Designing a nanobody against a Roadblock/LAMTOR2 domain protein

The target is a Roadblock/LAMTOR2 domain-containing protein from Nitrososphaera viennensis.

Target sequence: MHVGELSLEWLVKSHNDILIAALLEAEKPLDWYVREGMPVPNEETWRQMIIKVQLIMSMVKDASGYLGDFKHLSVQHELAVVRLFPVGRKKVLCIVSKPEPESKIIGLIREFITRINDL

Starting nanobody, numbered sequentially rather than by an antibody scheme: QVQLQESGGGLVQAGGSLRLSCAASGSDISSALTTWYRQAPGKQREWVATMLERGIPHYASSVEGRFTLSRDNAKNTVYLQMNSLKPEDTAVYYCNLVEKRYYYWGQGTQVTVSS

Folding the sequences together gives this model.
């Protein structure tokens, strides 16, 4: 029997439709995992993407008092879906998946967030 | 010590049914994330179905409508009822349990569906 600790690698491998997971804080990735064979952006591209993610997250959170708590943002692209989940107050989990993933991966991702964020 | 025991695999003709069991000890499945995966020879391990916390099941599209998850908290066991089996379902089926920050794997049970 094999045992291990939850990680972004575990999350990506837990479902075939999940391609990339990155945990972001401020301007820096804290950790990431990219499924084998997927392209990895260069360092400057990563930095620009993180800055834009933080701006988008700030904009969508502005409506929280009116609409209730922000849960996640999904952005559909031709080749992938990018989802952004708040993790605690300062972190964002960025999930890239296949363009037509099974909608059920959101539940799996939320279970992961709960378990890594439990005190 | 957490241990997982899969059982219920075997040989069945296409169209038949099997029920797999994942019995856990040293853990409480009512607060755990429980997932079935399968791996056919020469292929990558594939997600099949997940029992989310509070008993909400989710299924891969390839098995939805044919496979059913259930949980017996008193026996600390998760079941996968597999109906209308196809030769493409032939694989070793693995139970995975996530409790708190840790994951655990069973040793697997073979399912073989003949045409």

Every structure and every effect on binding described here comes from computation, not from experiment.

1. With E53S+H58S installed, the nanobody is predicted to be a superior binder. Its Glu53, in CDR2, sits close to the like charge of target Glu111. Ser53 keeps the backbone hydrogen bond to Glu111 and adds one from its side chain, plausibly turning repulsion into attraction. Binder position 58 only grazes target Lys104 before and after, so Ser53 is the likelier contributor, though neither swap is tested alone. This candidate becomes the template, the design on which further swaps are made.

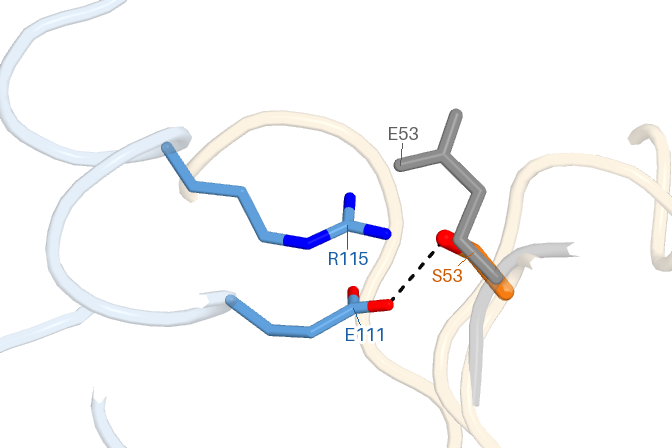
E53S beside target Glu111 and Arg115, with the old side chain in gray, the new one in orange and target residues in blue. In every panel, a dashed line is a polar contact in that particular model; some don't hold up in repeat predictions, and the text doesn't count them.

2. Introducing L33P+Y104S lowers the binder's predicted affinity. In CDR1, Leu33 rests against target Leu108 and Glu111, whereas proline trades Leu108 for Arg115. In CDR3, Tyr104 covers target Val3, which the small serine scarcely reaches. Both swaps give up nonpolar contact, a likely reason for the decline, and the template stays.

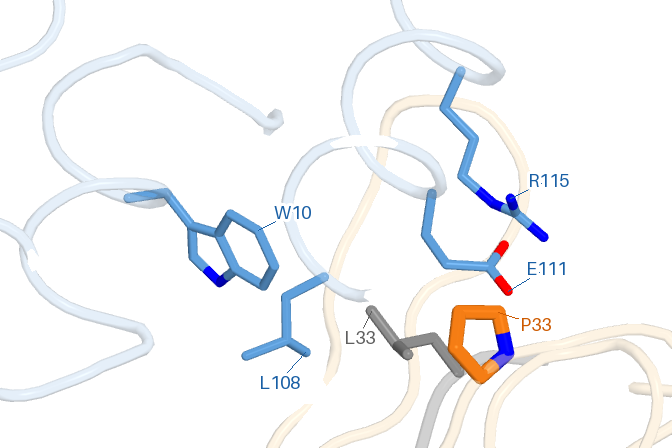
L33P with target Trp10, Leu108, Glu111 and Arg115.

3. Bottom line on L52F+R101E: much poorer predicted binding. No reliable complex emerges, so only the old contacts can guide us. Binder Leu52, in CDR2, lies against target Gly107 and Glu111, where a ring may not fit. Binder Arg101, in CDR3, forms a salt bridge with target Glu5 and a backbone hydrogen bond with Leu6, and reversing its charge could repel Glu5. Neither swap is kept.

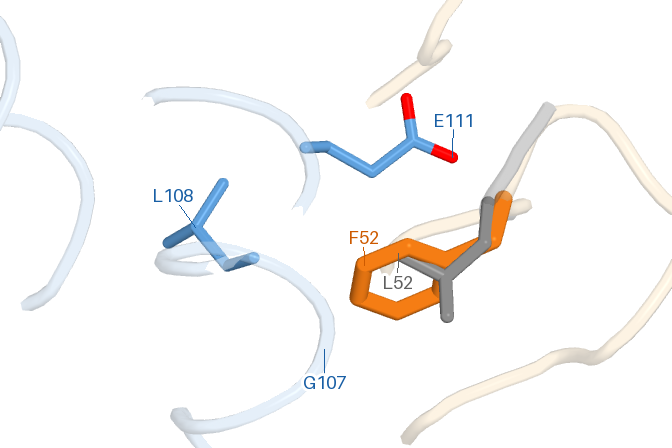
L52F laid onto the template's pose, near target Gly107, Leu108 and Glu111.

4. Following S53E+R54Q, the binder is expected to bind more weakly. The restored Glu53 gains a salt bridge to target Arg115, but loses the hydrogen bonds to Glu111 and again faces its negative charge. Next door, binder Gln54 gives up arginine's faint contact with Glu111. As in candidate 1, an acid seems ill suited to position 53. The template is unchanged.

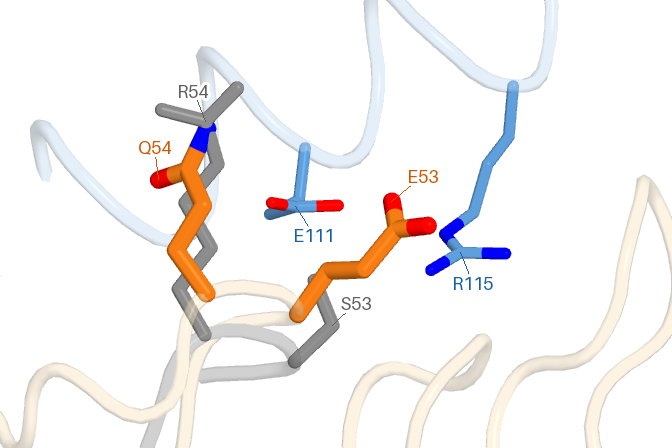
S53E+R54Q beside target Glu111 and Arg115.

5. Computed for K100G+Y103H: far weaker binding, with no dependable placement of the binder. In the template's CDR3, Lys100 hydrogen-bonds through its backbone to target Arg115, while Tyr103 pairs backbones with target Gly4 and lies across Gly4, Glu5, Leu6 and Trp10. Glycine might loosen the loop, or histidine might suit that surface poorly; this pair cannot tell us which. Both are dropped.

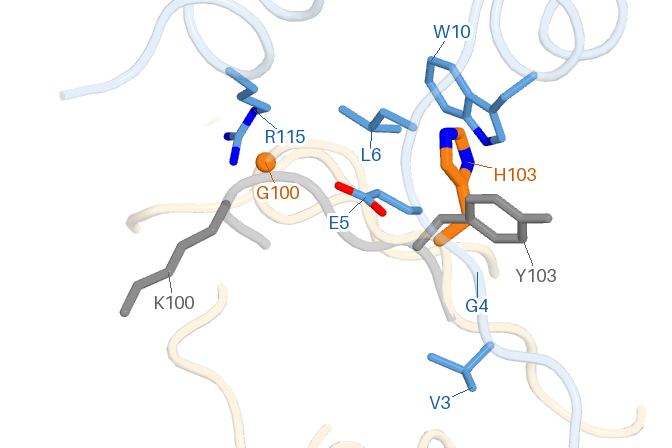
K100G+Y103H overlaid on the template's pose, with target Val3 through Leu6, Trp10 and Arg115.

6. Carrying S53K+R101I, the binder is predicted to bind far worse than the template, which stands. Lysine could in principle pair with target Glu111, but it replaces a serine already bonded there. Isoleucine cannot reproduce the salt bridge from binder Arg101 to target Glu5. The modelled complex is too uncertain to show what either new side chain does.

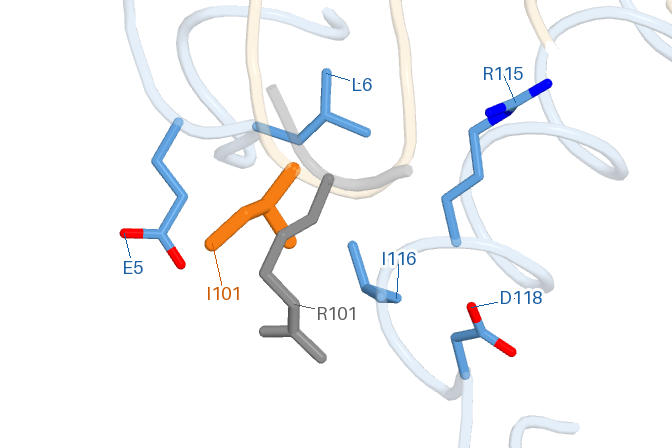
R101I placed on the template's pose, among target Glu5, Leu6, Arg115, Ile116 and Asp118.

7. With S53T+R101Q installed, the nanobody is modelled as a greatly inferior binder, again without a trustworthy orientation. These swaps are gentler: threonine retains a hydroxyl for target Glu111, and glutamine remains polar, though shorter than arginine and uncharged. Loss of binder Arg101 is the common thread with candidates 3 and 6, making it the main suspect. The template stays.

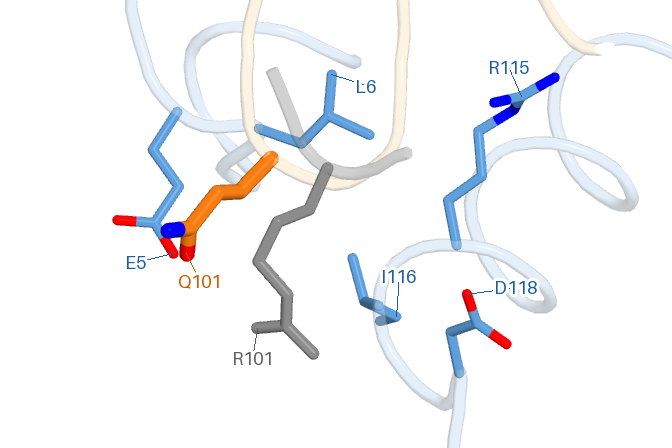
R101Q laid onto the template's pose, among target Glu5, Leu6, Arg115, Ile116 and Asp118.

8. Introducing L33I+Y103E raises the binder's predicted affinity. Its Ile33 leaves target Leu108, keeps Glu111 and reaches Trp10 and Arg115, so the differently branched side chain may fit these helices better. Binder Glu103 preserves the backbone bond to target Gly4 and the packing against Gly4 and Trp10, while releasing Glu5 and Leu6. An aromatic ring is evidently not required there. The framework also adjusts: Tyr37 moves its hydrogen bond from the backbone of target Ser14 to the side chain, Trp47 bonds to that backbone, and Arg45 loses its bond to target Asn16. Credit cannot be divided, and both swaps enter the template.

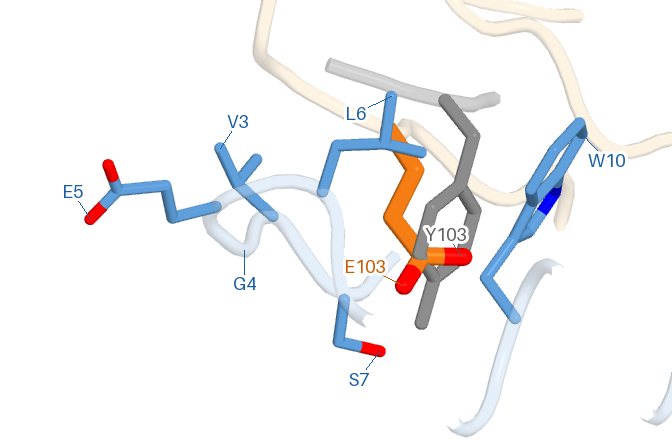
Y103E alongside target Val3 through Ser7 and Trp10.

9. Bottom line on L52Y+Y104L: far poorer computed binding, and no credible arrangement of the two proteins. Binder Leu52 now nestles against target Gly107, Leu108 and Glu111, and tyrosine, like phenylalanine earlier, may be too bulky for that helix face. Leucine at 104 also removes the ring that meets target Val3, so either swap could be responsible. Both are discarded.

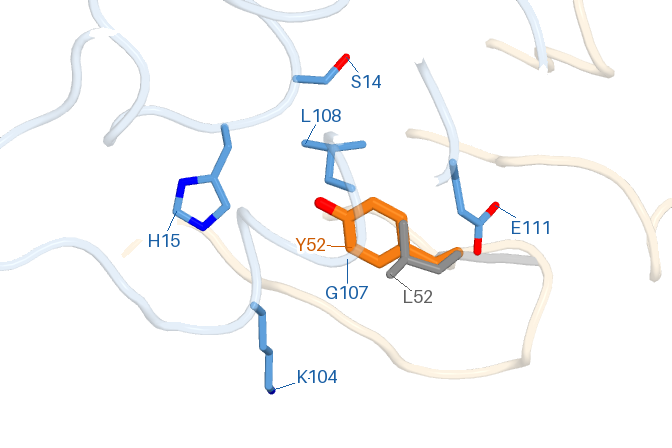
L52Y overlaid on the template's pose, with target residues including Gly107, Leu108 and Glu111.

10. Following N96V+R101Y, the binder is predicted to bind much more weakly. In CDR3, Asn96 hydrogen-bonds to target Trp10, which a valine side chain cannot do. Tyrosine at 101 offers bulk but no positive charge for target Glu5. These explanations rest on the old contacts, since the new ones cannot be assigned reliably. The template holds.

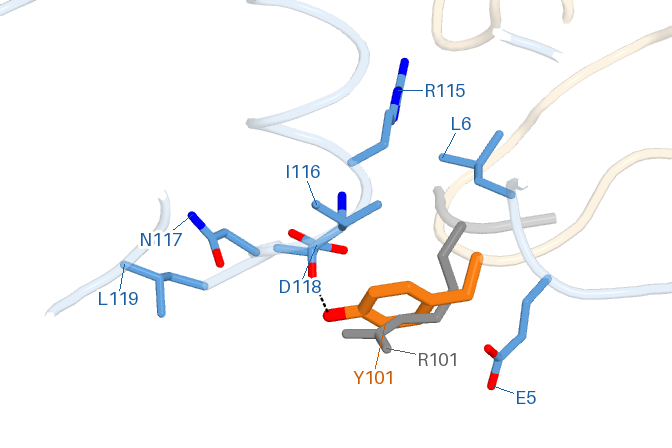
R101Y near target Glu5, Leu6 and Arg115 through Leu119.

11. Computed for S53K+I56F: weaker binding to the target. Binder Lys53 only brushes target Glu111 despite their opposite charges, and serine's hydrogen bonds are gone. Also in CDR2, Phe56 largely loses the contact that isoleucine makes with target Lys104. New hydrogen bonds to target Glu102 and Arg115 apparently do not compensate, and the pair is set aside. A defined complex does survive with Lys53 here, which points toward R101I as the larger problem in candidate 6.

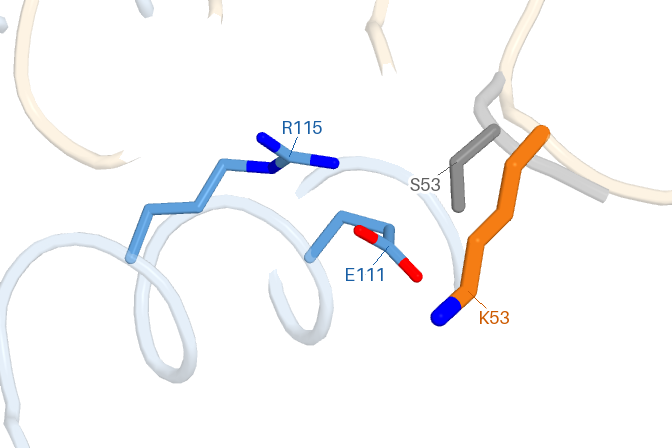
S53K beside target Glu111 and Arg115.

12. Carrying A32T+S58Q, the binder is expected to bind worse than the template. Its position 32, in CDR1, stays at the fringe of target Arg115. The longer Gln58 gains a hydrogen bond to the backbone of target Lys104, while binder Thr50 loses one to the backbone of target Ser14. This exchange does not clearly explain the decline. Neither swap goes forward.

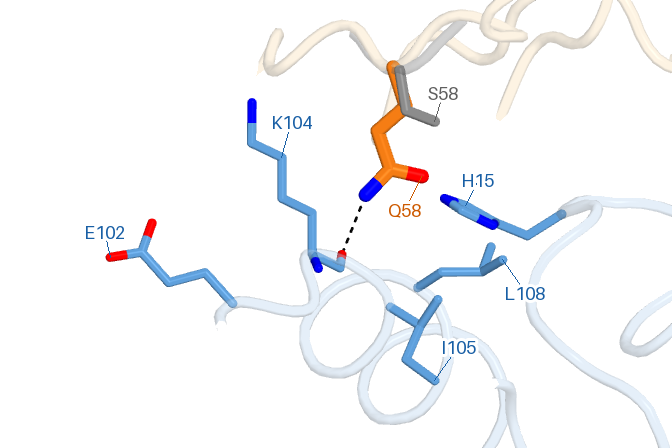
S58Q with target His15, Glu102, Lys104, Ile105 and Leu108.

13. With R54H+N96L installed, the nanobody is predicted to be an inferior binder. Its position 54 remains marginal to target Glu111. Binder Leu96 replaces asparagine's hydrogen bond to target Trp10 with nonpolar contact, and extra packing appears elsewhere against target Lys13, Glu5 and Leu6. Together with candidate 10, this suggests that the polar bond is worth more than added hydrophobic surface. The template is retained.

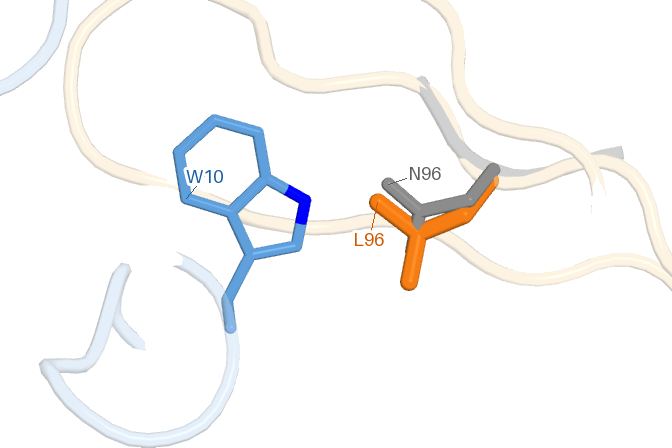
N96L beside target Trp10.

14. Introducing P57N+Y102D sharply lowers computed affinity and leaves the binding geometry unresolved. In the template, Pro57 of CDR2 hydrogen-bonds through its backbone to target Lys104, and Tyr102 of CDR3 leans on target Glu5. Asparagine may relax a backbone that proline holds in place, while aspartate would put one acid beside another. Both swaps are left behind.

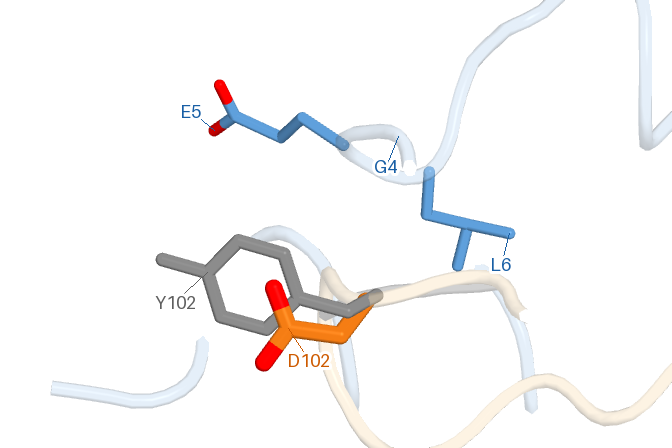
Y102D placed on the template's pose, next to target Gly4, Glu5 and Leu6.

15. Bottom line on S31A+R101I: much poorer predicted binding, with no convincing complex to inspect. Binder Ser31, in CDR1, bonds to target Arg115 through its backbone, which alanine could also do. Suspicion again falls on replacing binder Arg101, since isoleucine cannot pair with target Glu5 and might disturb the backbone bond to Leu6. The template stays.

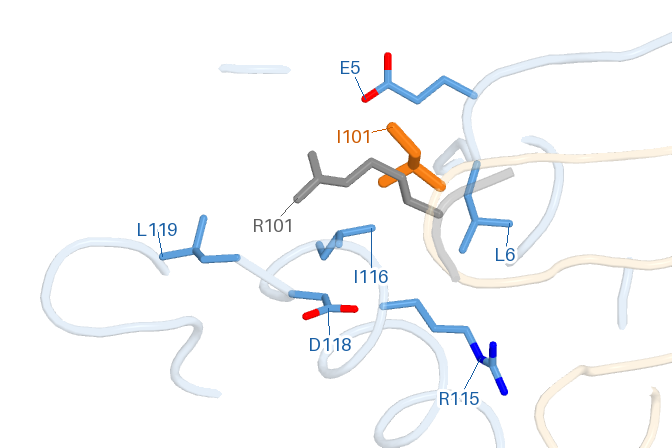
R101I laid onto the template's pose, with target residues including Glu5, Leu6 and Leu119.

16. Following R54S+K100G, the binder is predicted to bind more strongly, and this candidate becomes the template. Before and after, binder position 54 only skims target Glu111, and position 100 only skims target Leu6 and Arg115. The visible gain is indirect, as binder Val98 now meets Arg115. Removing long, positive side chains that do little may let that target arginine settle, though the contacts do not establish this. Since Gly100 is acceptable here, Y103H looks the likelier liability in candidate 5, albeit on a different template.

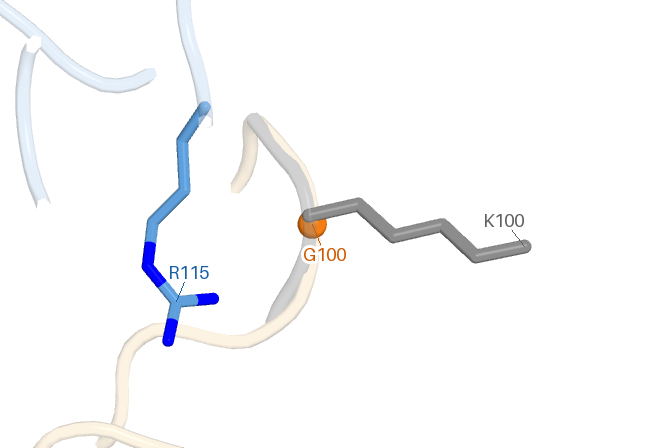
K100G beside target Arg115.

Candidate 16 is the best design overall. It carries L33I+E53S+R54S+H58S+K100G+Y103E and is predicted to bind far better than the starting nanobody, through a confidently modelled interface.

Final sequence: QVQLQESGGGLVQAGGSLRLSCAASGSDISSAITTWYRQAPGKQREWVATMLSSGIPSYASSVEGRFTLSRDNAKNTVYLQMNSLKPEDTAVYYCNLVEGRYEYWGQGTQVTVSS

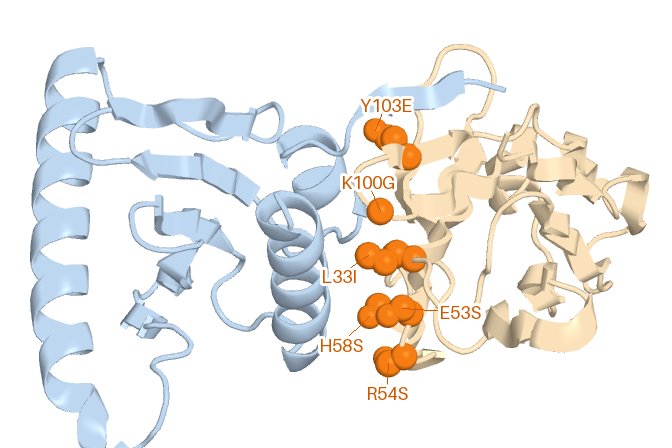
The whole final complex, with the target in pale blue, the binder in pale orange and the side chains that differ from the start as orange spheres.

What does this target want from a binder? Because every swap comes paired, preferences at single positions remain inferences. Along the target's N-terminal stretch, the predictions favor backbone pairing, with binder Arg101, Glu103 and Trp105 bonding to target Leu6, Gly4 and His2, respectively. Between them, tyrosines at 102 and 104 cover target Glu5 and Val3. Arginine at 101 is the most consistent preference, since every candidate replacing it fares far worse. Charge may be only part of the reason: in the final model it lies against target Leu119 without the Glu5 salt bridge.

Against the target's helices, the predictions favor medium-sized aliphatic side chains at binder Ile33, Leu52, Ile56 and Val98. They also favor compact hydrogen-bonding partners, namely Ser53 for target Glu111 and Asn96 for target Trp10, while binder Tyr37, Trp47 and Thr50 hold target Ser14. Small residues suffice at binder positions 54, 58 and 100.

The predictions argue against replacing binder Arg101, placing glutamate or lysine at 53, putting aromatic rings at 52 or 56, making 96 hydrophobic, or removing the tyrosines at 102 and 104.